The target was the anti-sigma regulatory factor (Ser/Thr protein kinase) from Actinomadura viridis, possibly just one domain of it.

Target sequence: MKQRVAGAGGVDVRAVRSMVRDLLAKESPEVDTADADVITAEIATNARRYSASGRCGGGVWVVVLRAAGRTRVEIQDDGDAVTVPMISDEADESGRGLLIVDSLAAAWGYRVGQDGDRKVTVWFEMSGAAAG

Starting nanobody, numbered sequentially along the chain: QVQLQESGGGLVQAGGSLRLSCAASGITISNKTMAWYRQTPGKQRERIAIIFRTGTTLYVDSVKGRFTISRDDAKNTMYLQMNSLIPEDTAVYYCNLIEFIGGRVTHFWGRGTQVTVSS

Structure prediction before any mutation:
């Protein structure tokens, strides 16, 4: 199920976190949401800072998927992303955010849309509780 | 104690390929994030490729599709395969290892290896 979170001043990171928490409670109630919440905050902050998601009316799309004992969260920005800040600056607080994502997720990655808008989807997976 | 040693640089004609290696000693690269940087004279050092401890890789647009970062944890070595080289790729290339423990970031650097791409 794909859900939109948008705001007049650009996407609200707290709203994205609430949406992910609600979707996880519905789709994967066994998952401890604390780590997912931190990961979501880092991804949504990057989307707001570095893409059209941060512009007036901008937002993200959120999907939660479940397969094979893993829960995946996907967050798609509104495109026109500047990719350099996501990789280039270890001294910047935003560079540290991806180290945090990497430390908490079981797996994560990204994909770029093939149309001309260059929307970026960042995804992460959490292991199921107790089942390992 | 910790040392990162780059190798594989040199002179190559445009369109050619090079493979850079970064051998680590005094620290294991498993569970570490590693990156390649490059620097041209008069400019700031830029990170062009990163491989996270989970295996996720990111590249700047200027090298995406041409360069591939990889690692061999058993050999304690990181690599950069550079294909379709252009004169703009001429730079000193640096190996970087990032230790991220308890929210603390620690960087280790190699001394660099020169890559020169002639037209």
């Amino acid at each position: 199920m794909k859900q939109r979170v948008a705001g007049a001043g650009g996407v609200d990171v707290r709203a994205v976190r609430s949406m992910v928490r609600d979707l996880l409670a519905k789709e994967s109630p066994e998952v401890d949401t604390a780590d997912a919440d931190v990961i979501t905050a880092e991804i949504a902050t990057n989307a707001r800072r570095y893409s059209a998601s941060g512009r007036c009316g901008g937002g993200v799309w959120v999907v939660v998927l479940r397969a094979a004992g893993r829960t995946r969260v996907e967050i798609q920005d509104d495109g026109d992303a500047v990719t350099v800040p996501m990789i280039s600056d270890e001294a910047d607080e935003s560079g540290r955010g991806l180290l945090i994502v990497d430390s908490l997720a079981a797996a994560w990655g990204y994909r770029v849309g093939q149309d001309g808008d260059r929307k970026v989807t960042v995804w992460f997976e959490m292991s199921g509780a107790a089942a390992g | 104690q910790v040392q990162l040693q780059e190798s594989g640089g040199g002179l190559v004609q445009a369109g050619g390929s090079l493979r850079l290696s970064c051998a680590a000693s005094g620290i294991t690269i498993s569970n570490k994030t590693m990156a390649w940087y490059r620097q041209t004279p008069g400019k700031q050092r830029e990170r062009i490729a990163i491989i996270f401890r989970t295996g996720t890789t990111l590249y700047v647009d200027s090298v995406k599709g041409r360069f591939t970062i990889s690692r061999d944890d058993a050999k304690n070595t990181m690599y950069l395969q550079m294909n379709s080289l252009i004169p703009e790729d001429t730079a000193v290339y640096y190996c970087n290892l990032i230790e991220f423990i308890g929210g603390r970031v620690t960087h280790f650097w190699g001394r660099g290896t020169q890559v020169t791409v002639s037209s």

All structures and outcomes here were computed rather than measured, so real binding may differ.

When T54V and L58I went into the binder's CDR2, predicted affinity rose. Thr54 had hydrogen bonded to the target's Asp102 and Trp108, whereas Val54 bonded to Asp102 through its backbone. Ile58 kept leucine's packing against the target's Ile87 and Tyr110 and added Met86. Elsewhere, the binder's Val105 reached the target's Leu99, while its Arg47 lost a hydrogen bond to the target's Ile87. This candidate became the template, the design on which further edits were made.

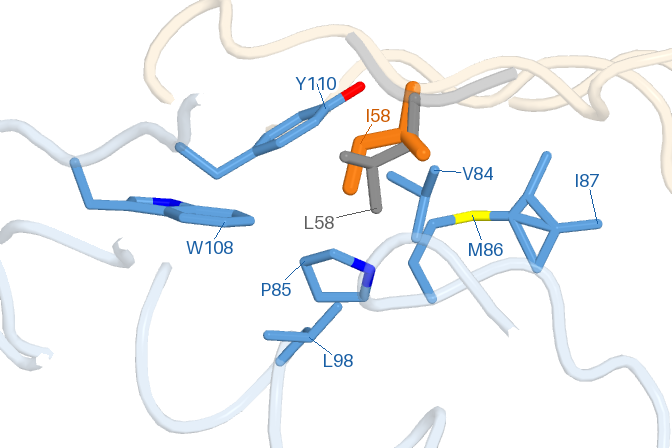
L58I near the target's Met86, Ile87 and Tyr110, with the old side chain gray, the new one orange and target residues blue. These views use one predicted model apiece and draw its polar contacts as dashes; the text follows the consensus of the predictions, so the two can differ.

Under T33V, F52Y and I101V, the modelled interface became stronger. In CDR1, Val33 lay against the target's Leu99 as threonine had, perhaps suiting that hydrophobic neighbor better. In CDR2, Tyr52 kept phenylalanine's contacts with the target's Leu98, Asp102 and Trp108 but not Leu99. Position 101, in CDR3, had no lasting contact before or after. No single edit could be credited, and all three entered the template.

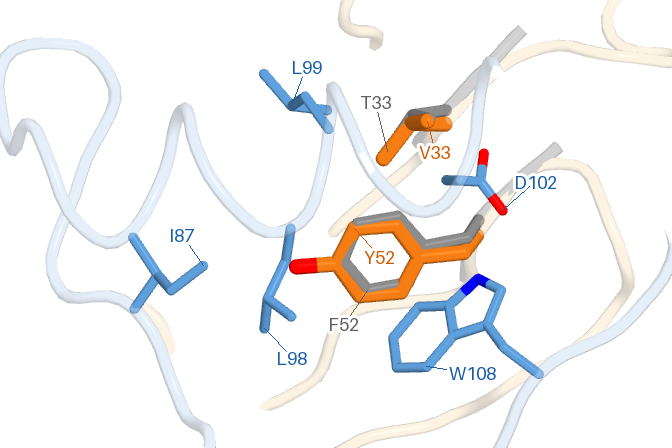
F52Y and T33V beside the target's Leu98, Leu99, Asp102 and Trp108.

Compared with that template, I50L with R53K was predicted to be far worse. In CDR2, Ile50 had rested on the target's Met86, while Arg53 had formed a salt bridge with the target's Asp102 and hydrogen bonds to the backbone at Asp102 and Ala105. Lysine keeps the charge but lacks arginine's broad hydrogen-bonding group, which may have mattered. The candidate had no reliable pose in which to check this, and it was dropped.

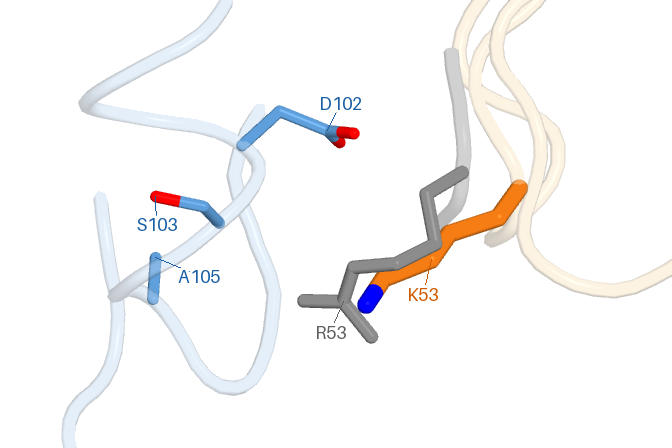
R53K overlaid on the template's pose, near the target's Asp102 and Ala105.

Carrying R53W alone, the binder was expected to interact far more weakly than the template, and it could not be placed with confidence. Tryptophan is bulky and uncharged, so it probably could not replace arginine's polar bonds at the end of the target's Asp102 helix. Arg53 stayed.

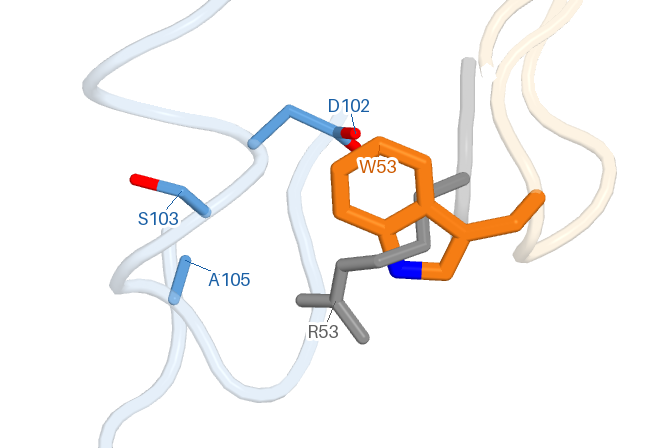
R53W overlaid on the template's pose, beside the target's Asp102, Ser103 and Ala105.

The predicted interface for F100I with H107N, both in CDR3, was far poorer than the template's. The binder's Phe100 had covered Leu99, Ile100 and Ser103 on the target helix, but isoleucine reached only Leu99. Asn107 also gave up histidine's contact with the target's Glu90. Either loss could have contributed, and neither edit was kept.

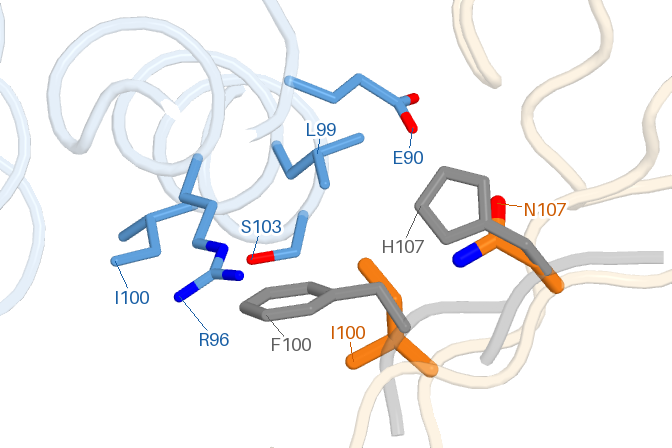
F100I and H107N with the target's Glu90, Leu99, Ile100 and Ser103.

In the V54I and F100M variant, predicted recognition of the target was much poorer. Ile54 still touched the target's Trp108 and added Ala107, but lost valine's backbone bond to Asp102. Met100 held the target's Leu99 and Ile100 but missed Ser103. A backbone bond gained between the binder's Gly103 and the target's Arg96 apparently did not compensate, so the template stood.

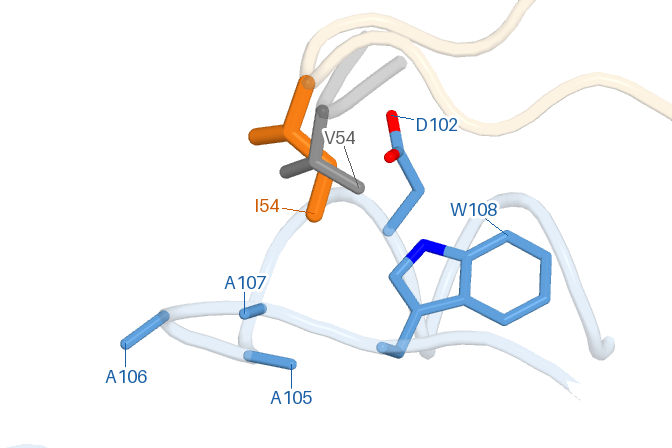
V54I among the target's Asp102, Ala107 and Trp108.

When V54T restored the original threonine, predicted affinity fell sharply and no dependable pose emerged. By now the template's Val54 also leaned on the target's Trp108, where a methyl group might fit better than a hydroxyl. Yet threonine had made hydrogen bonds there in the starting design, so the preference seemed to depend on the other edits. Valine was retained.

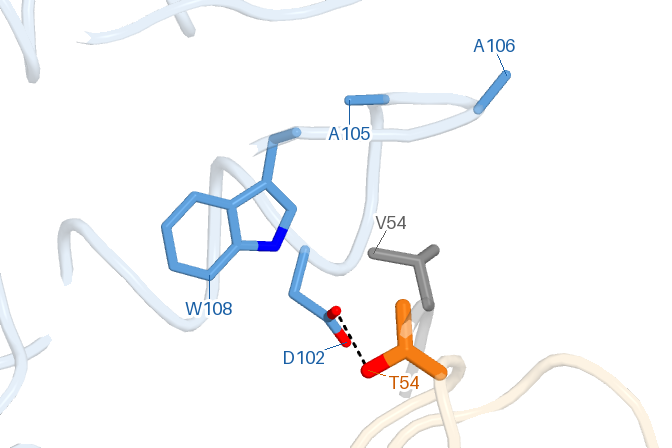
V54T near the target's Asp102 and Trp108.

Under Y52V, the modelled interface became far weaker, and the binder's placement was uncertain. Tyr52 had spanned the target's helix, at Leu98 and Asp102, and its strand, at Trp108. Phenylalanine had done so too, which suggested that the position needed a ring and that valine was too short. The edit was discarded.

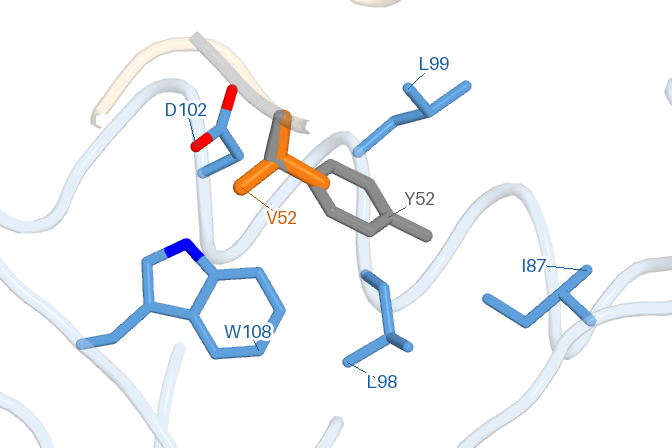
Y52V overlaid on the template's pose, facing the target's Leu98, Asp102 and Trp108.

Set against the template, I58L was predicted to be about equivalent. Ile58 had been touching the target's Met86, Trp108 and Tyr110, while leucine touched Pro85, Ile87 and Tyr110. This hydrophobic patch seemed to accept either shape, hinting that the earlier gain from T54V with L58I owed more to valine. The template kept Ile58.

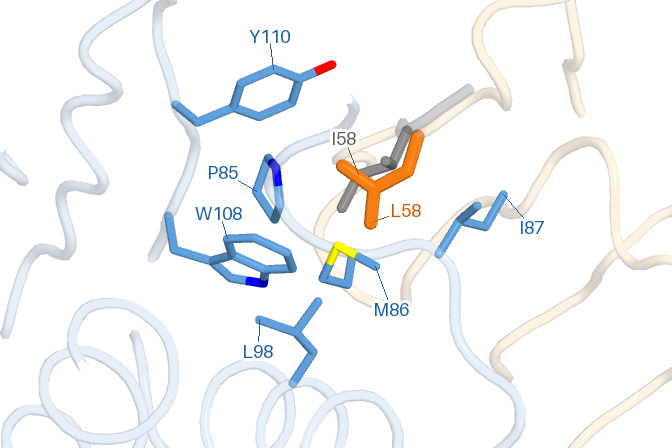
I58L with the target's Pro85, Met86, Ile87, Trp108 and Tyr110.

Carrying T56K, F100V and G103S, the binder formed a far weaker predicted interaction. In CDR2, Lys56 lay along the target's Trp108 and Tyr110 but lost threonine's hydrogen bond to the Trp108 backbone. Val100 touched only the target's Ser103, leaving Leu99 and Ile100. The binder's Gly103 had only grazed the target's Arg96, and serine found no stable partner. The lost bond and reduced helix coverage were both plausible causes, and nothing was carried forward.

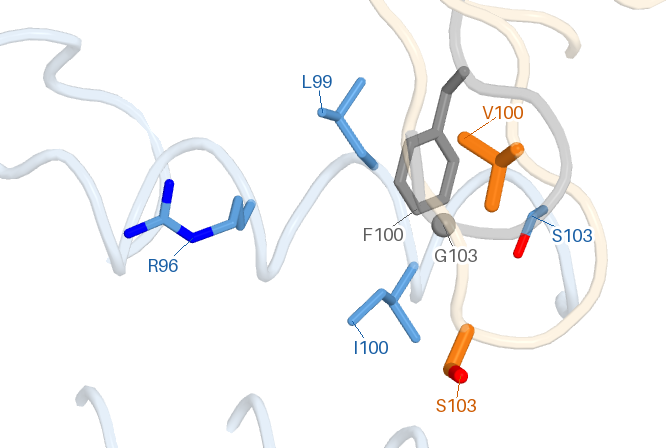
F100V and G103S near the target's Arg96, Leu99, Ile100 and Ser103.

For V54T with I58L, the computed interface was far worse than the template's, with no trustworthy pose. Leucine alone had been tolerated and threonine alone had not, so replacing Val54 beside the target's Asp102 and Trp108 was the likely cause. The pair was set aside.

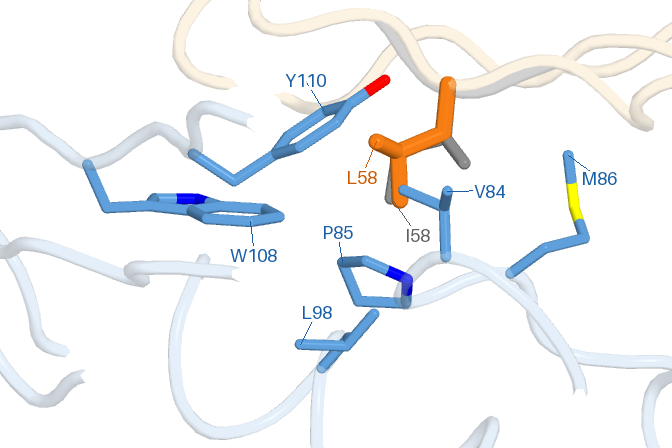
I58L overlaid on the template's pose, near the target's Met86, Trp108 and Tyr110.

In the I50F and V105Y variant, modelled recognition was much poorer. Ile50 had met the target's Met86, and CDR3's Val105 had touched the target's Glu90 and Leu99. Larger rings might have crowded either site, but without a credible pose the contacts could not explain the result. The template was unchanged.

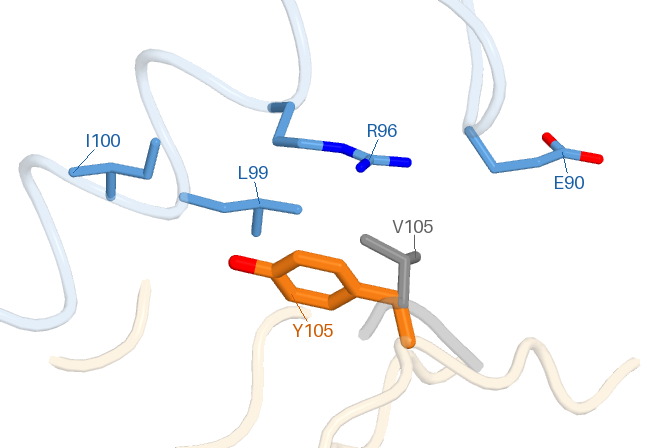
V105Y overlaid on the template's pose, near the target's Glu90 and Leu99.

When Y52V, T56S and F100L were introduced, expected affinity dropped steeply, and the pose was unresolved. The edits removed both aromatic rings that had lain on the target helix and trimmed a methyl from Thr56, beside the target's Trp108. Y52V had been very damaging alone, so this rejected candidate said little about the other two edits.

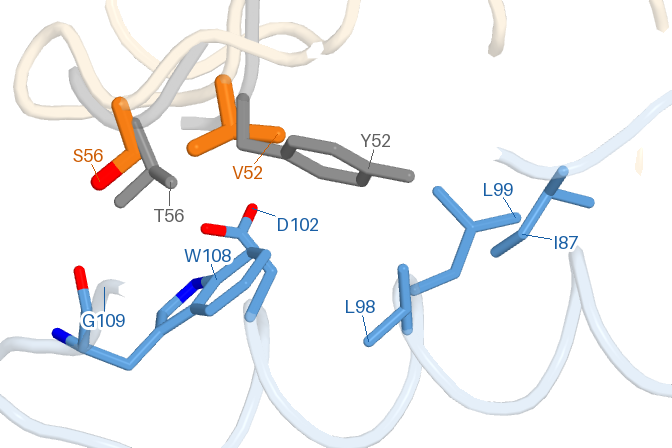
Y52V and T56S overlaid on the template's pose, with the target's Leu98, Asp102 and Trp108.

Under V33W, Y52V and T56S, the predicted interface became far weaker, again without a reliable pose. Tryptophan replaced the compact Val33 that had contacted the target's Leu99. A ring there did not make up for the loss of Tyr52, although its own effect could not be separated. These edits were also dropped.

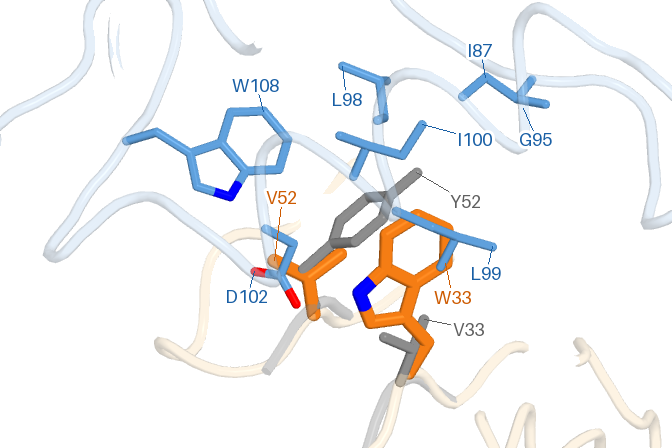
Y52V and V33W overlaid on the template's pose, near the target's Leu98, Leu99 and Trp108.

Relative to the template, V33R with Y52K was computed to be far worse, and no binding position was established. Both edits put positive charges where Val33 and Tyr52 had met the target's Leu99, Leu98 and Trp108. Burying charges against such residues is usually costly, probably even with the target's Asp102 nearby. The template remained.

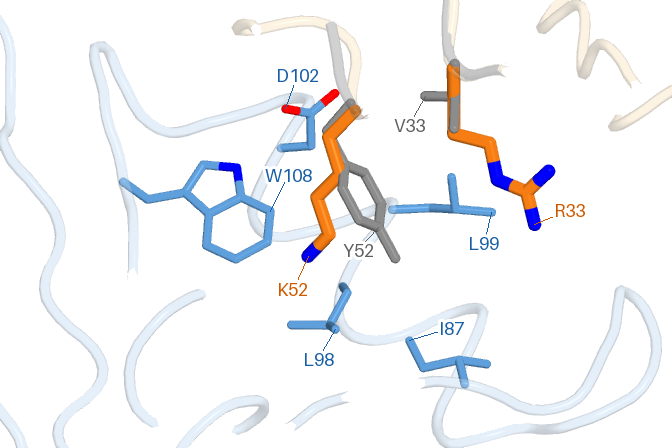
Y52K and V33R overlaid on the template's pose, by the target's Leu98, Leu99, Asp102 and Trp108.

Carrying R53P and V105G, the binder was predicted to interact far more weakly and had no convincing pose. Proline can provide neither a backbone NH nor arginine's charge to the target's Asp102. Glycine removed the side chain that had touched the target's Glu90 and Leu99. Both changes may have hurt, and neither was adopted.

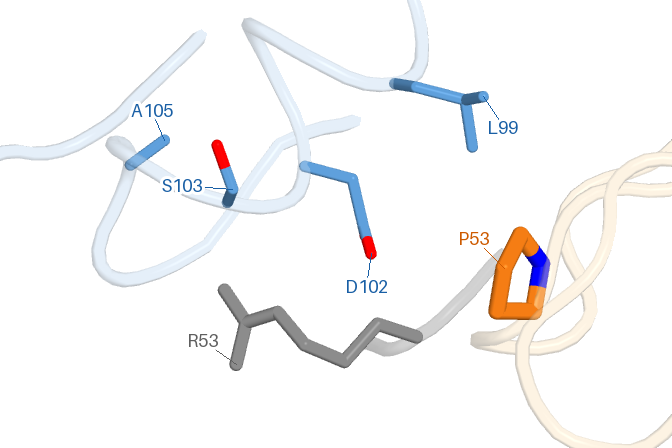
R53P beside the target's Asp102, Ser103 and Ala105.

The predicted interface for H107K was better than the template's. His107 had simply rested against the target's Glu90, whereas lysine kept that contact and formed salt bridges with both Asp89 and Glu90. Its long, reliably positive side chain probably suited this acidic loop. The binder's Gly103 also gained a backbone bond to the target's Arg96, while its Val105 left the target's Leu99. This candidate became the template.

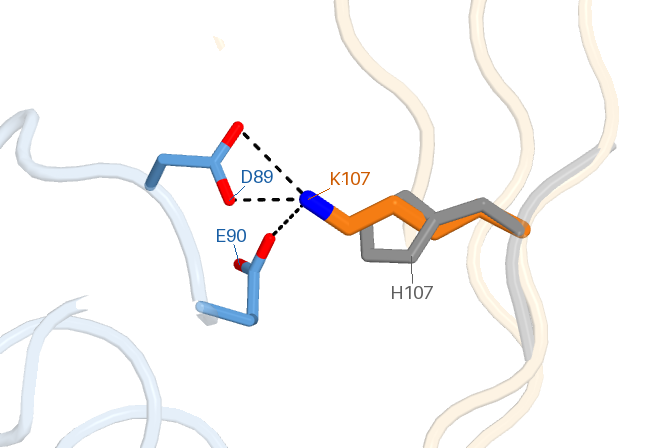
H107K beside the target's Asp89 and Glu90.

That design was the best overall. It carried T33V, F52Y, T54V, L58I, I101V and H107K, had a confidently modelled interface, and was predicted to bind far better than the start.

Final sequence: QVQLQESGGGLVQAGGSLRLSCAASGITISNKVMAWYRQTPGKQRERIAIIYRVGTTIYVDSVKGRFTISRDDAKNTMYLQMNSLIPEDTAVYYCNLIEFVGGRVTKFWGRGTQVTVSS

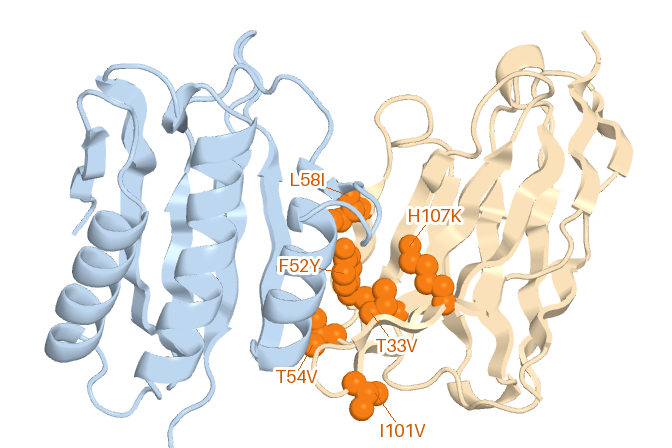
The whole final complex, with the target pale blue, the binder pale orange and side chains that differ from the start as orange spheres.

The predictions favored a binder that covered the target's Leu98 to Ser103 helix with hydrophobic side chains: an aromatic ring at binder position 52, reaching across to the target's Trp108, with Val33, Ile98 and Phe100 around the target's Leu99. Beside the target's Asp102, they favored Arg53 and Val54, with Thr56 bonding to the target's strand backbone. Ile50 and either isoleucine or leucine at 58 served the patch around the target's Ile87. The target's acidic Asp89 and Glu90 favored lysine at 107, supported in the final model by the framework's Tyr37 and Arg47.

The clearest changes to avoid, each predicted to be very harmful alone, were valine at 52, tryptophan at 53 and a return to threonine at 54. Replacing the binder's Ile50 or Phe100, or putting charges at 33 and 52, also fared badly in the predictions, but these were tried only alongside other edits, so the evidence against each was less direct.